Student: The target is a DUF2249 domain-containing protein from Bdellovibrionales, with this sequence: MKEFVIEAQKIEPMHRHSYIFESFDNLEGGDSLVIVNNHDPLPLLRQFGESRPNQFVDEYLEKGPNVWKLRLTKKKKEGCCGFCE

The starting binder is this nanobody: QVQLQESGGGLVQAGGSLRLSCTTSGFTSGKYAMSWFRQAPGEEREFVGEIYTLNGLTRYADSVKGRFTISRDNAKNTFYLQMNSLKTEDTAVYYCARRVIIKPVGAPDDGDPWGQGTQVTVSS

The two are predicted to dock like this:
Amino acid sequence: MKEFVIEAQKIEPMHRHSYIFESFDNLEGGDSLVIVNNHDPLPLLRQFGESRPNQFVDEYLEKGPNVWKLRLTKKKKEGCCGFCE
Amino acid sequence: QVQLQESGGGLVQAGGSLRLSCTTSGFTSGKYAMSWFRQAPGEEREFVGEIYTLNGLTRYADSVKGRFTISRDNAKNTFYLQMNSLKTEDTAVYYCARRVIIKPVGAPDDGDPWGQGTQVTVSS
């Protein structure tokens, strides 16, 4: 169970969204990605909920006003043997 | 710390092409950007471009857009800077550097030491 930090402001704005989604997708089940941002990442969280339903648990670790930290924990897939649909 | 080795520099005529290499040791992770910088005598080091190792996305300084391309080899140990349509103002020592984007919680923000760089000289 590993936890990683990604500082959104270090990523060029045009690449920020796709980089964060790909970083989450590359997590192993049970690992977490902590997104650090200078404003509320609520729009990003909504997009995660729409595109990756039931794949994560979210938790705000810090709620501003200057630093926001959102932890996404990737769920483990039950019953998967390496060949999932 | 990771060691970075720049190579491939040389003397080339304006309008020519040159490919620089940045060889890395000890990492293959998709958790950083590999950035190219250059420095001419008496000037500050200038950003040239970078590639994000996780997904291959790139960005470039306006002064080199459309002329320079950054890529990575299949073994993921070497990064390339392909420089086309070279101009005399491209004359500089070129450096590569790792910029960490994702790190384990609690890991330091240590930067790698700069390498010796590789000299590119563009003659008119």

All structures and binding outcomes discussed here are computed predictions, not measurements.

Numbering sequentially along each chain, the first variant is I101M+P104S. What does it change?

Tutor: Both residues belong to the binder's CDR3 loop. Ile101 rests against the target's Ile6, Ile11 and Tyr19, and Pro104 against its Phe4. The variant ranks worse, and its placement on the target is uncertain. Exchanging a branched side chain and a rigid proline for more flexible residues may loosen the loop. The starting design remains our template.

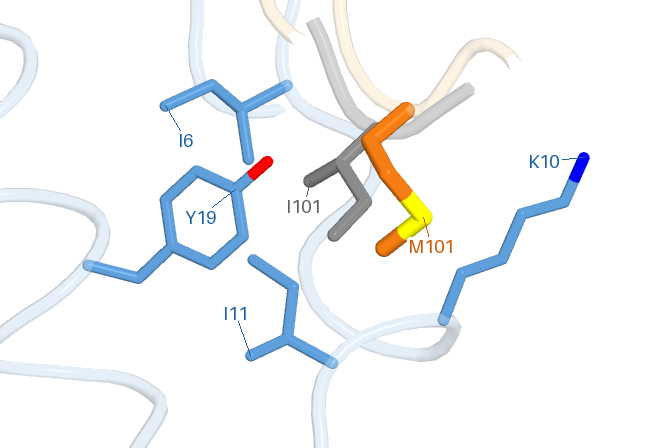
I101M is shown with the old side chain in gray, the new one in orange, and target residues Ile6, Lys10, Ile11 and Tyr19 in blue. Only one of the repeated predictions is pictured each time, with dashes for its possible hydrogen bonds; only those that persist from model to model count as bonds in the text.

Student: What about K31R+I102T?

Tutor: Lys31 in CDR1 only grazes the target's Phe4 and Tyr19, while Ile102 in CDR3 nestles against both and against its Ile6. Predicted binding is far weaker, with no reliable bound arrangement. The smaller, more polar threonine probably suits that hydrophobic patch poorly, although Arg31 could contribute.

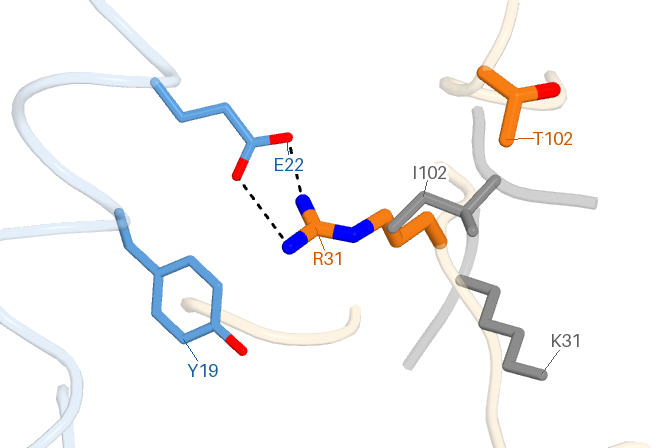
K31R+I102T is shown near target Tyr19 and Glu22, with the old binder overlaid on the new pose.

Student: How does Y52L+L54V fare?

Tutor: These are CDR2 positions. Tyr52 touches the target's Ile11, His15 and Tyr19 and hydrogen-bonds to its Glu12 backbone. Leu54 lies against the target helix at Tyr19, Glu22 and Ser23. The pair is predicted to be severely damaging. The new contacts are uncertain, but leucine cannot supply tyrosine's hydrogen bond, and the shorter valine may not reach the helix as well.

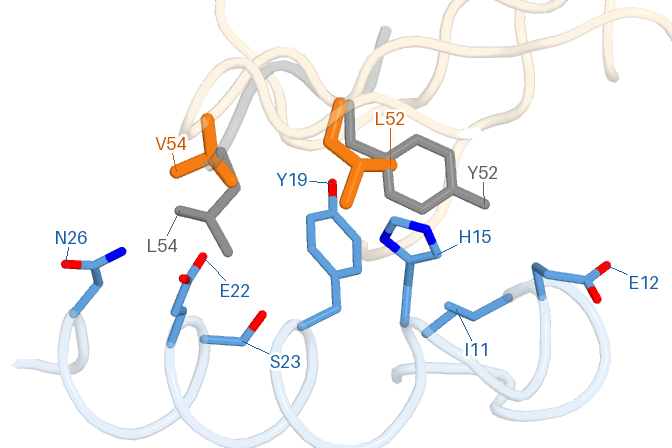
Y52L+L54V is shown with target residues including Ile11, Glu12, His15, Tyr19, Glu22 and Ser23.

Student: What happens with K103R?

Tutor: Lys103 in CDR3 forms a backbone-to-backbone hydrogen bond with Val5 on a target strand. This variant ranks better and becomes the template. Arg103 keeps that bond and also leans on Val5, a contact that binder Val105 gives up. Elsewhere, binder Ile101 gains a backbone bond with target Glu7, while target Lys10 gains contact with binder Arg99 and a salt bridge with binder Asp112. Arginine may help seat the whole loop along the strand.

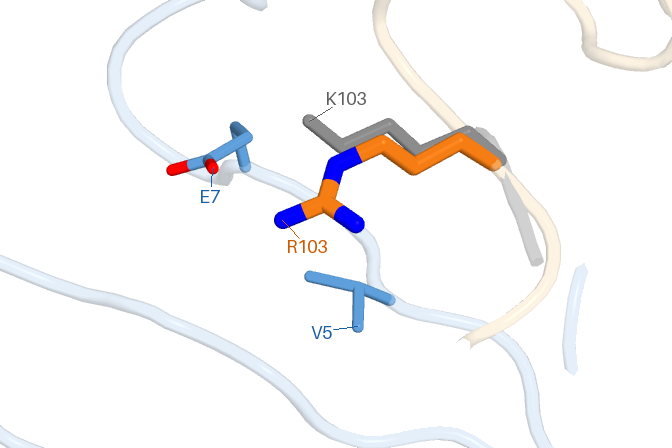
K103R is shown beside target Val5 and Glu7.

Student: With Arg103 in place, what does I101F+P104D do?

Tutor: Besides its backbone bond, Ile101 now touches the target's Ile6, Lys10, Ile11 and Tyr19. Pro104 still meets target Phe4. The variant ranks far worse and cannot be placed with confidence. A phenyl ring may be too bulky for the space isoleucine fills, but its effect cannot be separated from the aspartate's.

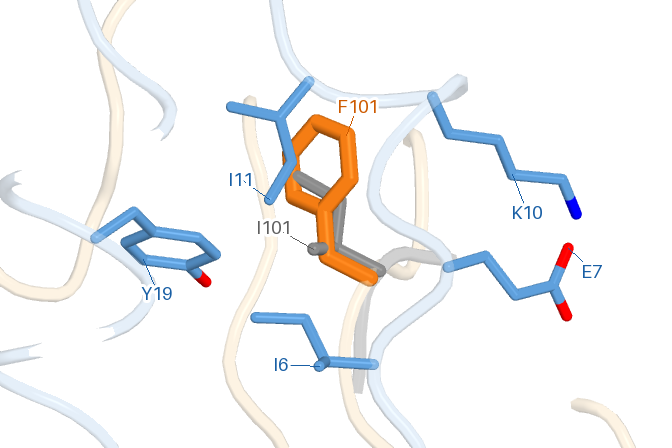
I101F is shown among target Ile6, Glu7, Lys10, Ile11 and Tyr19.

Student: And Y52N on its own?

Tutor: In this template, Tyr52 lies against the target's Ile11 and Tyr19 and bonds to its Glu12 backbone. Predicted binding is much weaker, and no dependable complex emerges. Here the loss belongs to a single replacement. Asparagine can form hydrogen bonds, but it probably lacks the reach and broad nonpolar face needed here.

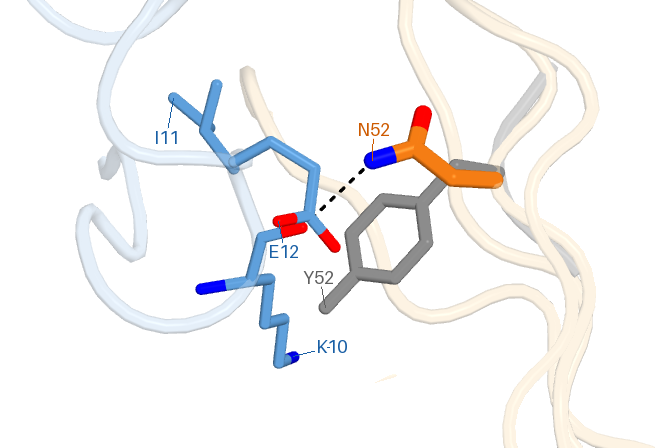
Y52N is shown near target Lys10, Ile11 and Glu12, with the old binder overlaid on the new pose.

Student: Where does E50N+V105G act?

Tutor: Glu50 in CDR2 just brushes target Glu12. Val105 in CDR3 touches target Glu3, and their backbones share a hydrogen bond. The combination is predicted to be highly damaging, leaving the binding geometry unresolved. Glycine could make the same backbone bond, but it favors strands much less than valine, so the pairing may fray. Asn50 may also play a part.

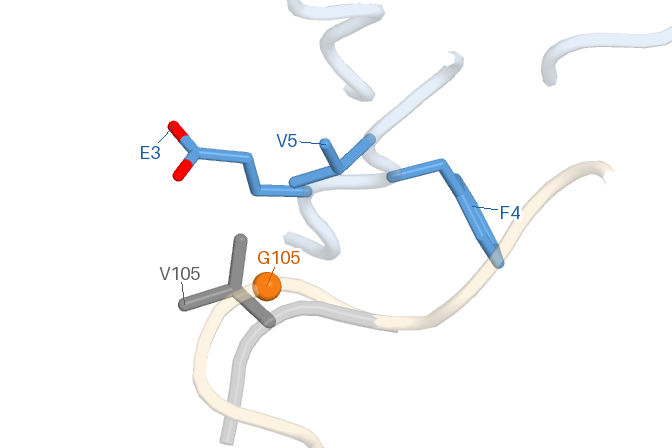
V105G is shown alongside target Glu3, Phe4 and Val5.

Student: What comes of Y52W+I102Y?

Tutor: It enlarges both Tyr52, which meets the target's Ile11, Glu12 and Tyr19, and Ile102, which meets its Phe4, Ile6 and Tyr19. It ranks far worse, with no trustworthy placement. Two bigger side chains may crowd the surface around target Tyr19, though either alone could be responsible.

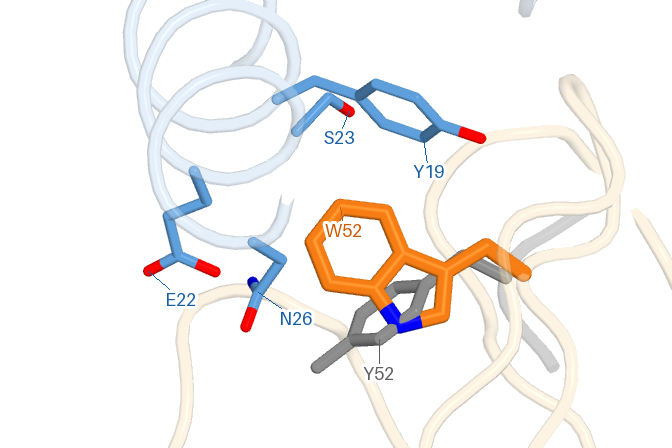
Y52W is shown near target Tyr19, Glu22, Ser23 and Asn26, with the old binder overlaid on the new pose.

Student: How about L54M+P104E?

Tutor: Leu54 currently touches the target's Tyr19 and Glu22, and Pro104 its Phe4. The pair is predicted to be advantageous, so both replacements enter the template. The new residues keep those contacts, while Met54 also reaches target Ser23 and Glu104 reaches target Lys2. Longer side chains may cover more surface, though neither can take sole credit. The gain comes despite binder Ile101 losing its hold on target Ile6 and Glu7, and binder Arg99 no longer lying against target Lys10.

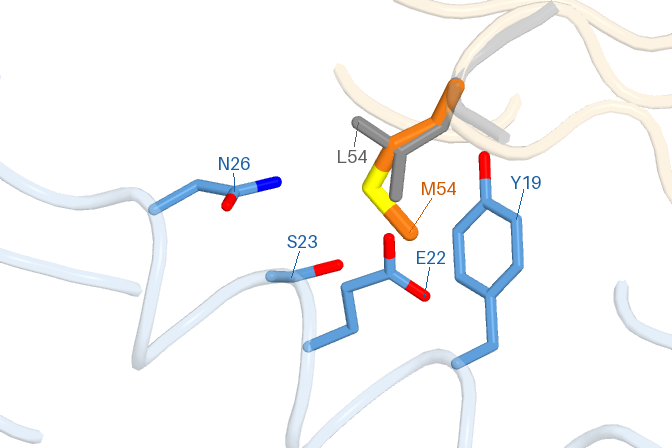
L54M is shown beside target Tyr19, Glu22, Ser23 and Asn26.

Student: What if that glutamate changes again, in E104L?

Tutor: Glu104 sits against the target's Lys2 and Phe4. Leucine is predicted to be tolerated, ranking about the same, so the template keeps Glu104. Leu104 touches the same residues, which suggests that covering them matters more than placing a negative charge near the lysine.

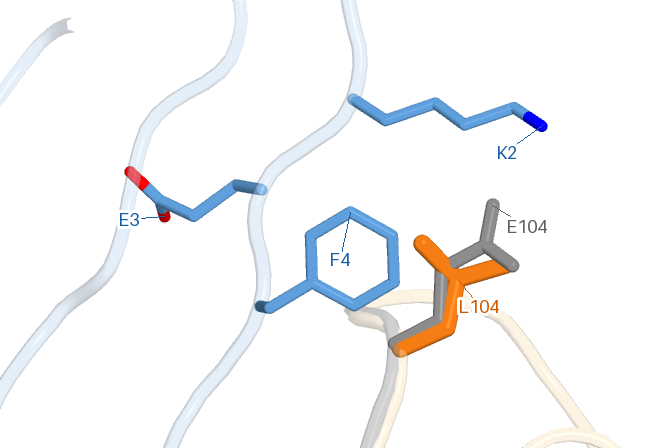
E104L is shown with target Lys2, Glu3 and Phe4.

Student: What is the effect of I101S+I102M?

Tutor: Ile101 contacts the target's Lys10, Ile11 and Tyr19, and Ile102 its Phe4, Ile6 and Tyr19. Replacing both makes predicted binding far weaker, and the binder's position becomes uncertain. Serine removes nonpolar surface, while methionine changes shape and adds flexibility. Every variant altering either isoleucine ranks worse, suggesting a close fit, although each carries a second replacement.

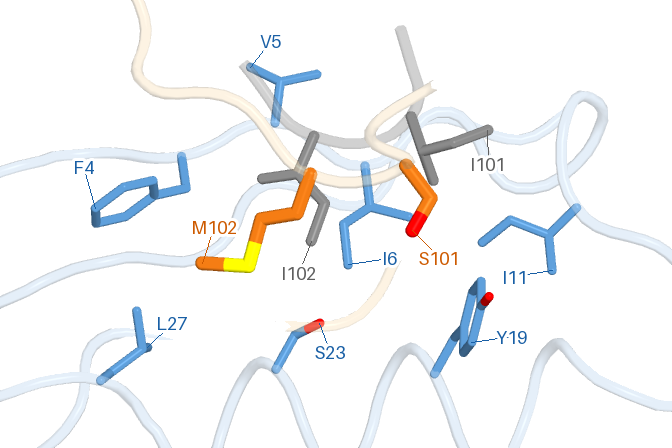
I101S+I102M is shown with target residues including Phe4, Ile6, Ile11 and Tyr19.

Student: And Y52F+R103F?

Tutor: Tyr52 has its bond to the target's Glu12 backbone and its contacts with target Ile11 and Tyr19. Arg103 touches target Val5 and pairs with its backbone. The variant ranks far worse. Phe103 preserves both Val5 interactions, whereas Phe52 retains only Tyr19. That points toward the missing tyrosine hydroxyl, although losing arginine may also cost something.

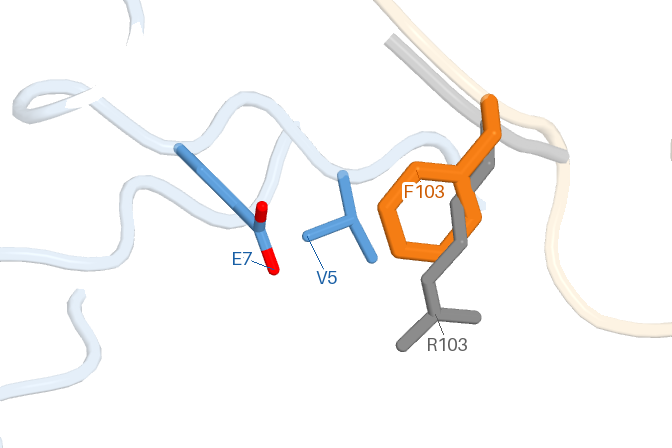
R103F is shown next to target Val5 and Glu7.

Student: How does M54L+R103Y compare with the template?

Tutor: Met54 spans the target's Tyr19, Glu22 and Ser23, and Arg103 lies along its Val5. Predicted binding is weaker. Leu54 and Tyr103 keep the same partners, including the backbone bond, so the contacts do not explain the drop or show which replacement causes it.

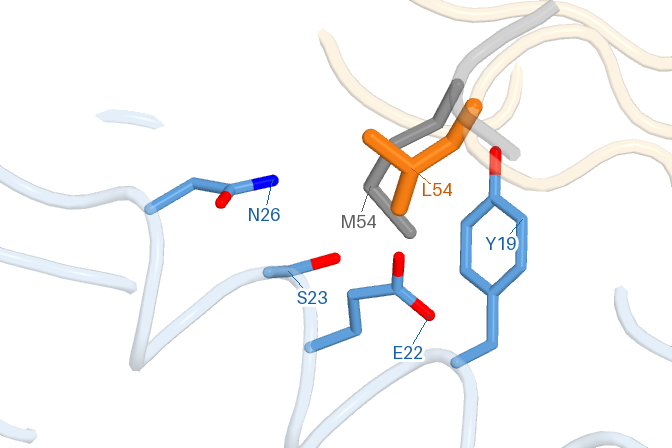
M54L is shown with target Tyr19, Glu22, Ser23 and Asn26.

Student: What does R99Y+V100A change?

Tutor: Both CDR3 residues engage target Lys10: Arg99 hydrogen-bonds to the lysine's backbone, and Val100 bonds to the lysine through its own backbone. The pair is predicted to be damaging. Tyr99 keeps a bond and adds contact with Lys10, but Ala100 hardly reaches it. Binder Ile101 regains target Ile6, while binder Asn55 loses target Tyr19. Since alanine has the same backbone atoms as valine, the missing bond may reflect a shifted loop.

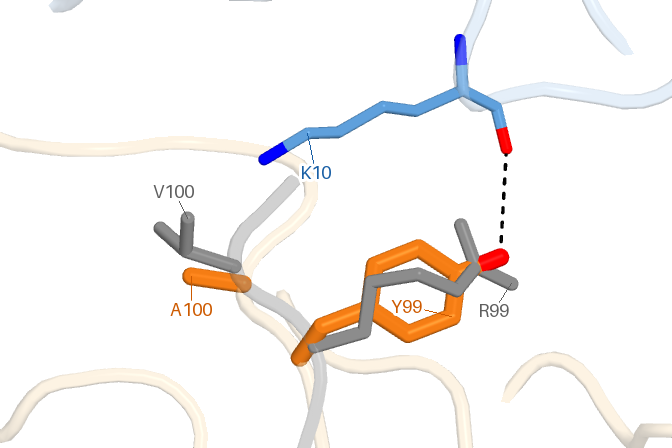
R99Y+V100A is shown around target Lys10.

Student: What does Y52L do by itself?

Tutor: It removes the ring resting on the target's Ile11 and Tyr19, along with the hydroxyl available to bond its Glu12 backbone. The variant ranks far worse. Leu52 touches only Tyr19, as phenylalanine does. Taken with asparagine and tryptophan, this suggests that the site favors both tyrosine's shape and its precisely placed hydroxyl.

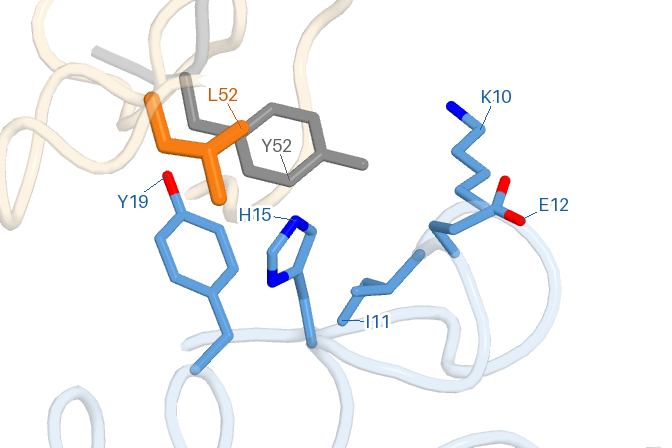
Y52L is shown among target Lys10, Ile11, Glu12, His15 and Tyr19.

Student: And R59D+E104L?

Tutor: Arg59 in CDR2 touches target Glu12 and forms a salt bridge with it, while Glu104 meets the target's Lys2 and Phe4. Predicted binding is stronger, and this variant becomes the template. Leu104 keeps the same contacts. Asp59 still touches Glu12, but now both it and binder Glu50 put negative charge near that glutamate. Because E104L alone makes little difference, the gain seems to involve R59D, at least alongside Leu104. The contacts do not explain it, since trading a salt bridge for like charges would normally be unfavorable.

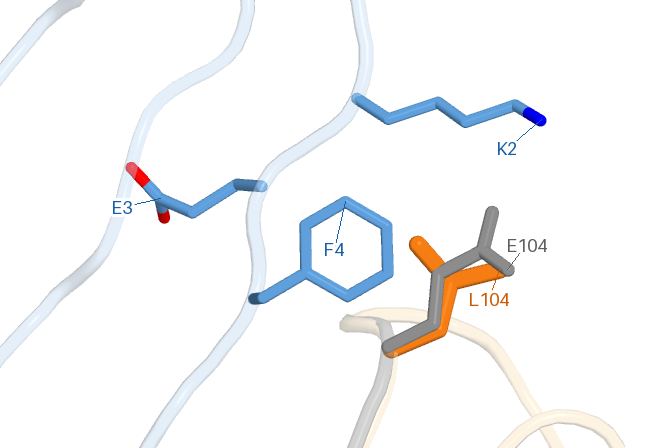
E104L is shown beside target Lys2, Glu3 and Phe4.

Student: Which design ranks best overall?

Tutor: That last template, which carries L54M+R59D+K103R+P104L relative to the start. It ranks far better than the starting design, and its interface is predicted with confidence. Its sequence is: QVQLQESGGGLVQAGGSLRLSCTTSGFTSGKYAMSWFRQAPGEEREFVGEIYTMNGLTDYADSVKGRFTISRDNAKNTFYLQMNSLKTEDTAVYYCARRVIIRLVGAPDDGDPWGQGTQVTVSS

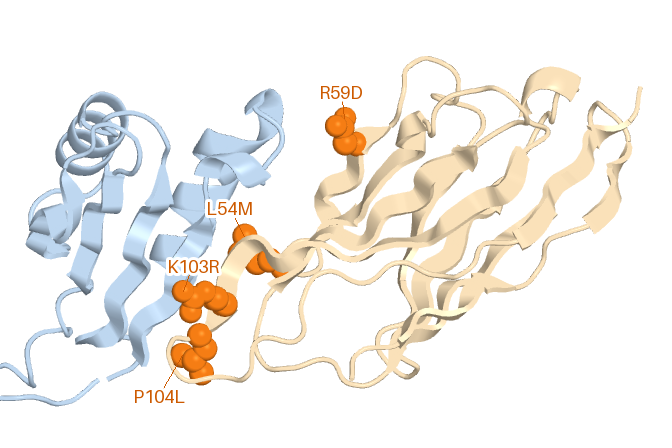
The whole final complex is shown with the target in pale blue, the binder in pale orange, and side chains that differ from the start as orange spheres.

Student: So what does this target want from a binder?

Tutor: The predictions favor a CDR3 that runs along the target's strand, with backbone bonds from binder Ile101, Arg103 and Val105 to target Glu7, Val5 and Glu3. Branched hydrophobic side chains at binder positions 101 and 102 cover the target's Phe4, Ile6, Ile11 and Tyr19, while binder Arg99 and Val100 hold its Lys10. Arginine is preferred to lysine at 103, and either glutamate or leucine serves at 104.

In CDR2, the clearest preference is for Tyr52, which combines an aromatic face with a hydrogen bond to the target's Glu12 backbone. Met54 against the helix and Asp59 belong to the favored combination, though neither is tested alone and aspartate's role is unexplained.

Above all, the predictions argue against replacing Tyr52. On the less direct evidence of paired replacements, they also disfavor polar, aromatic or more flexible side chains at 101 and 102, aromatics at 103, and glycine at 105.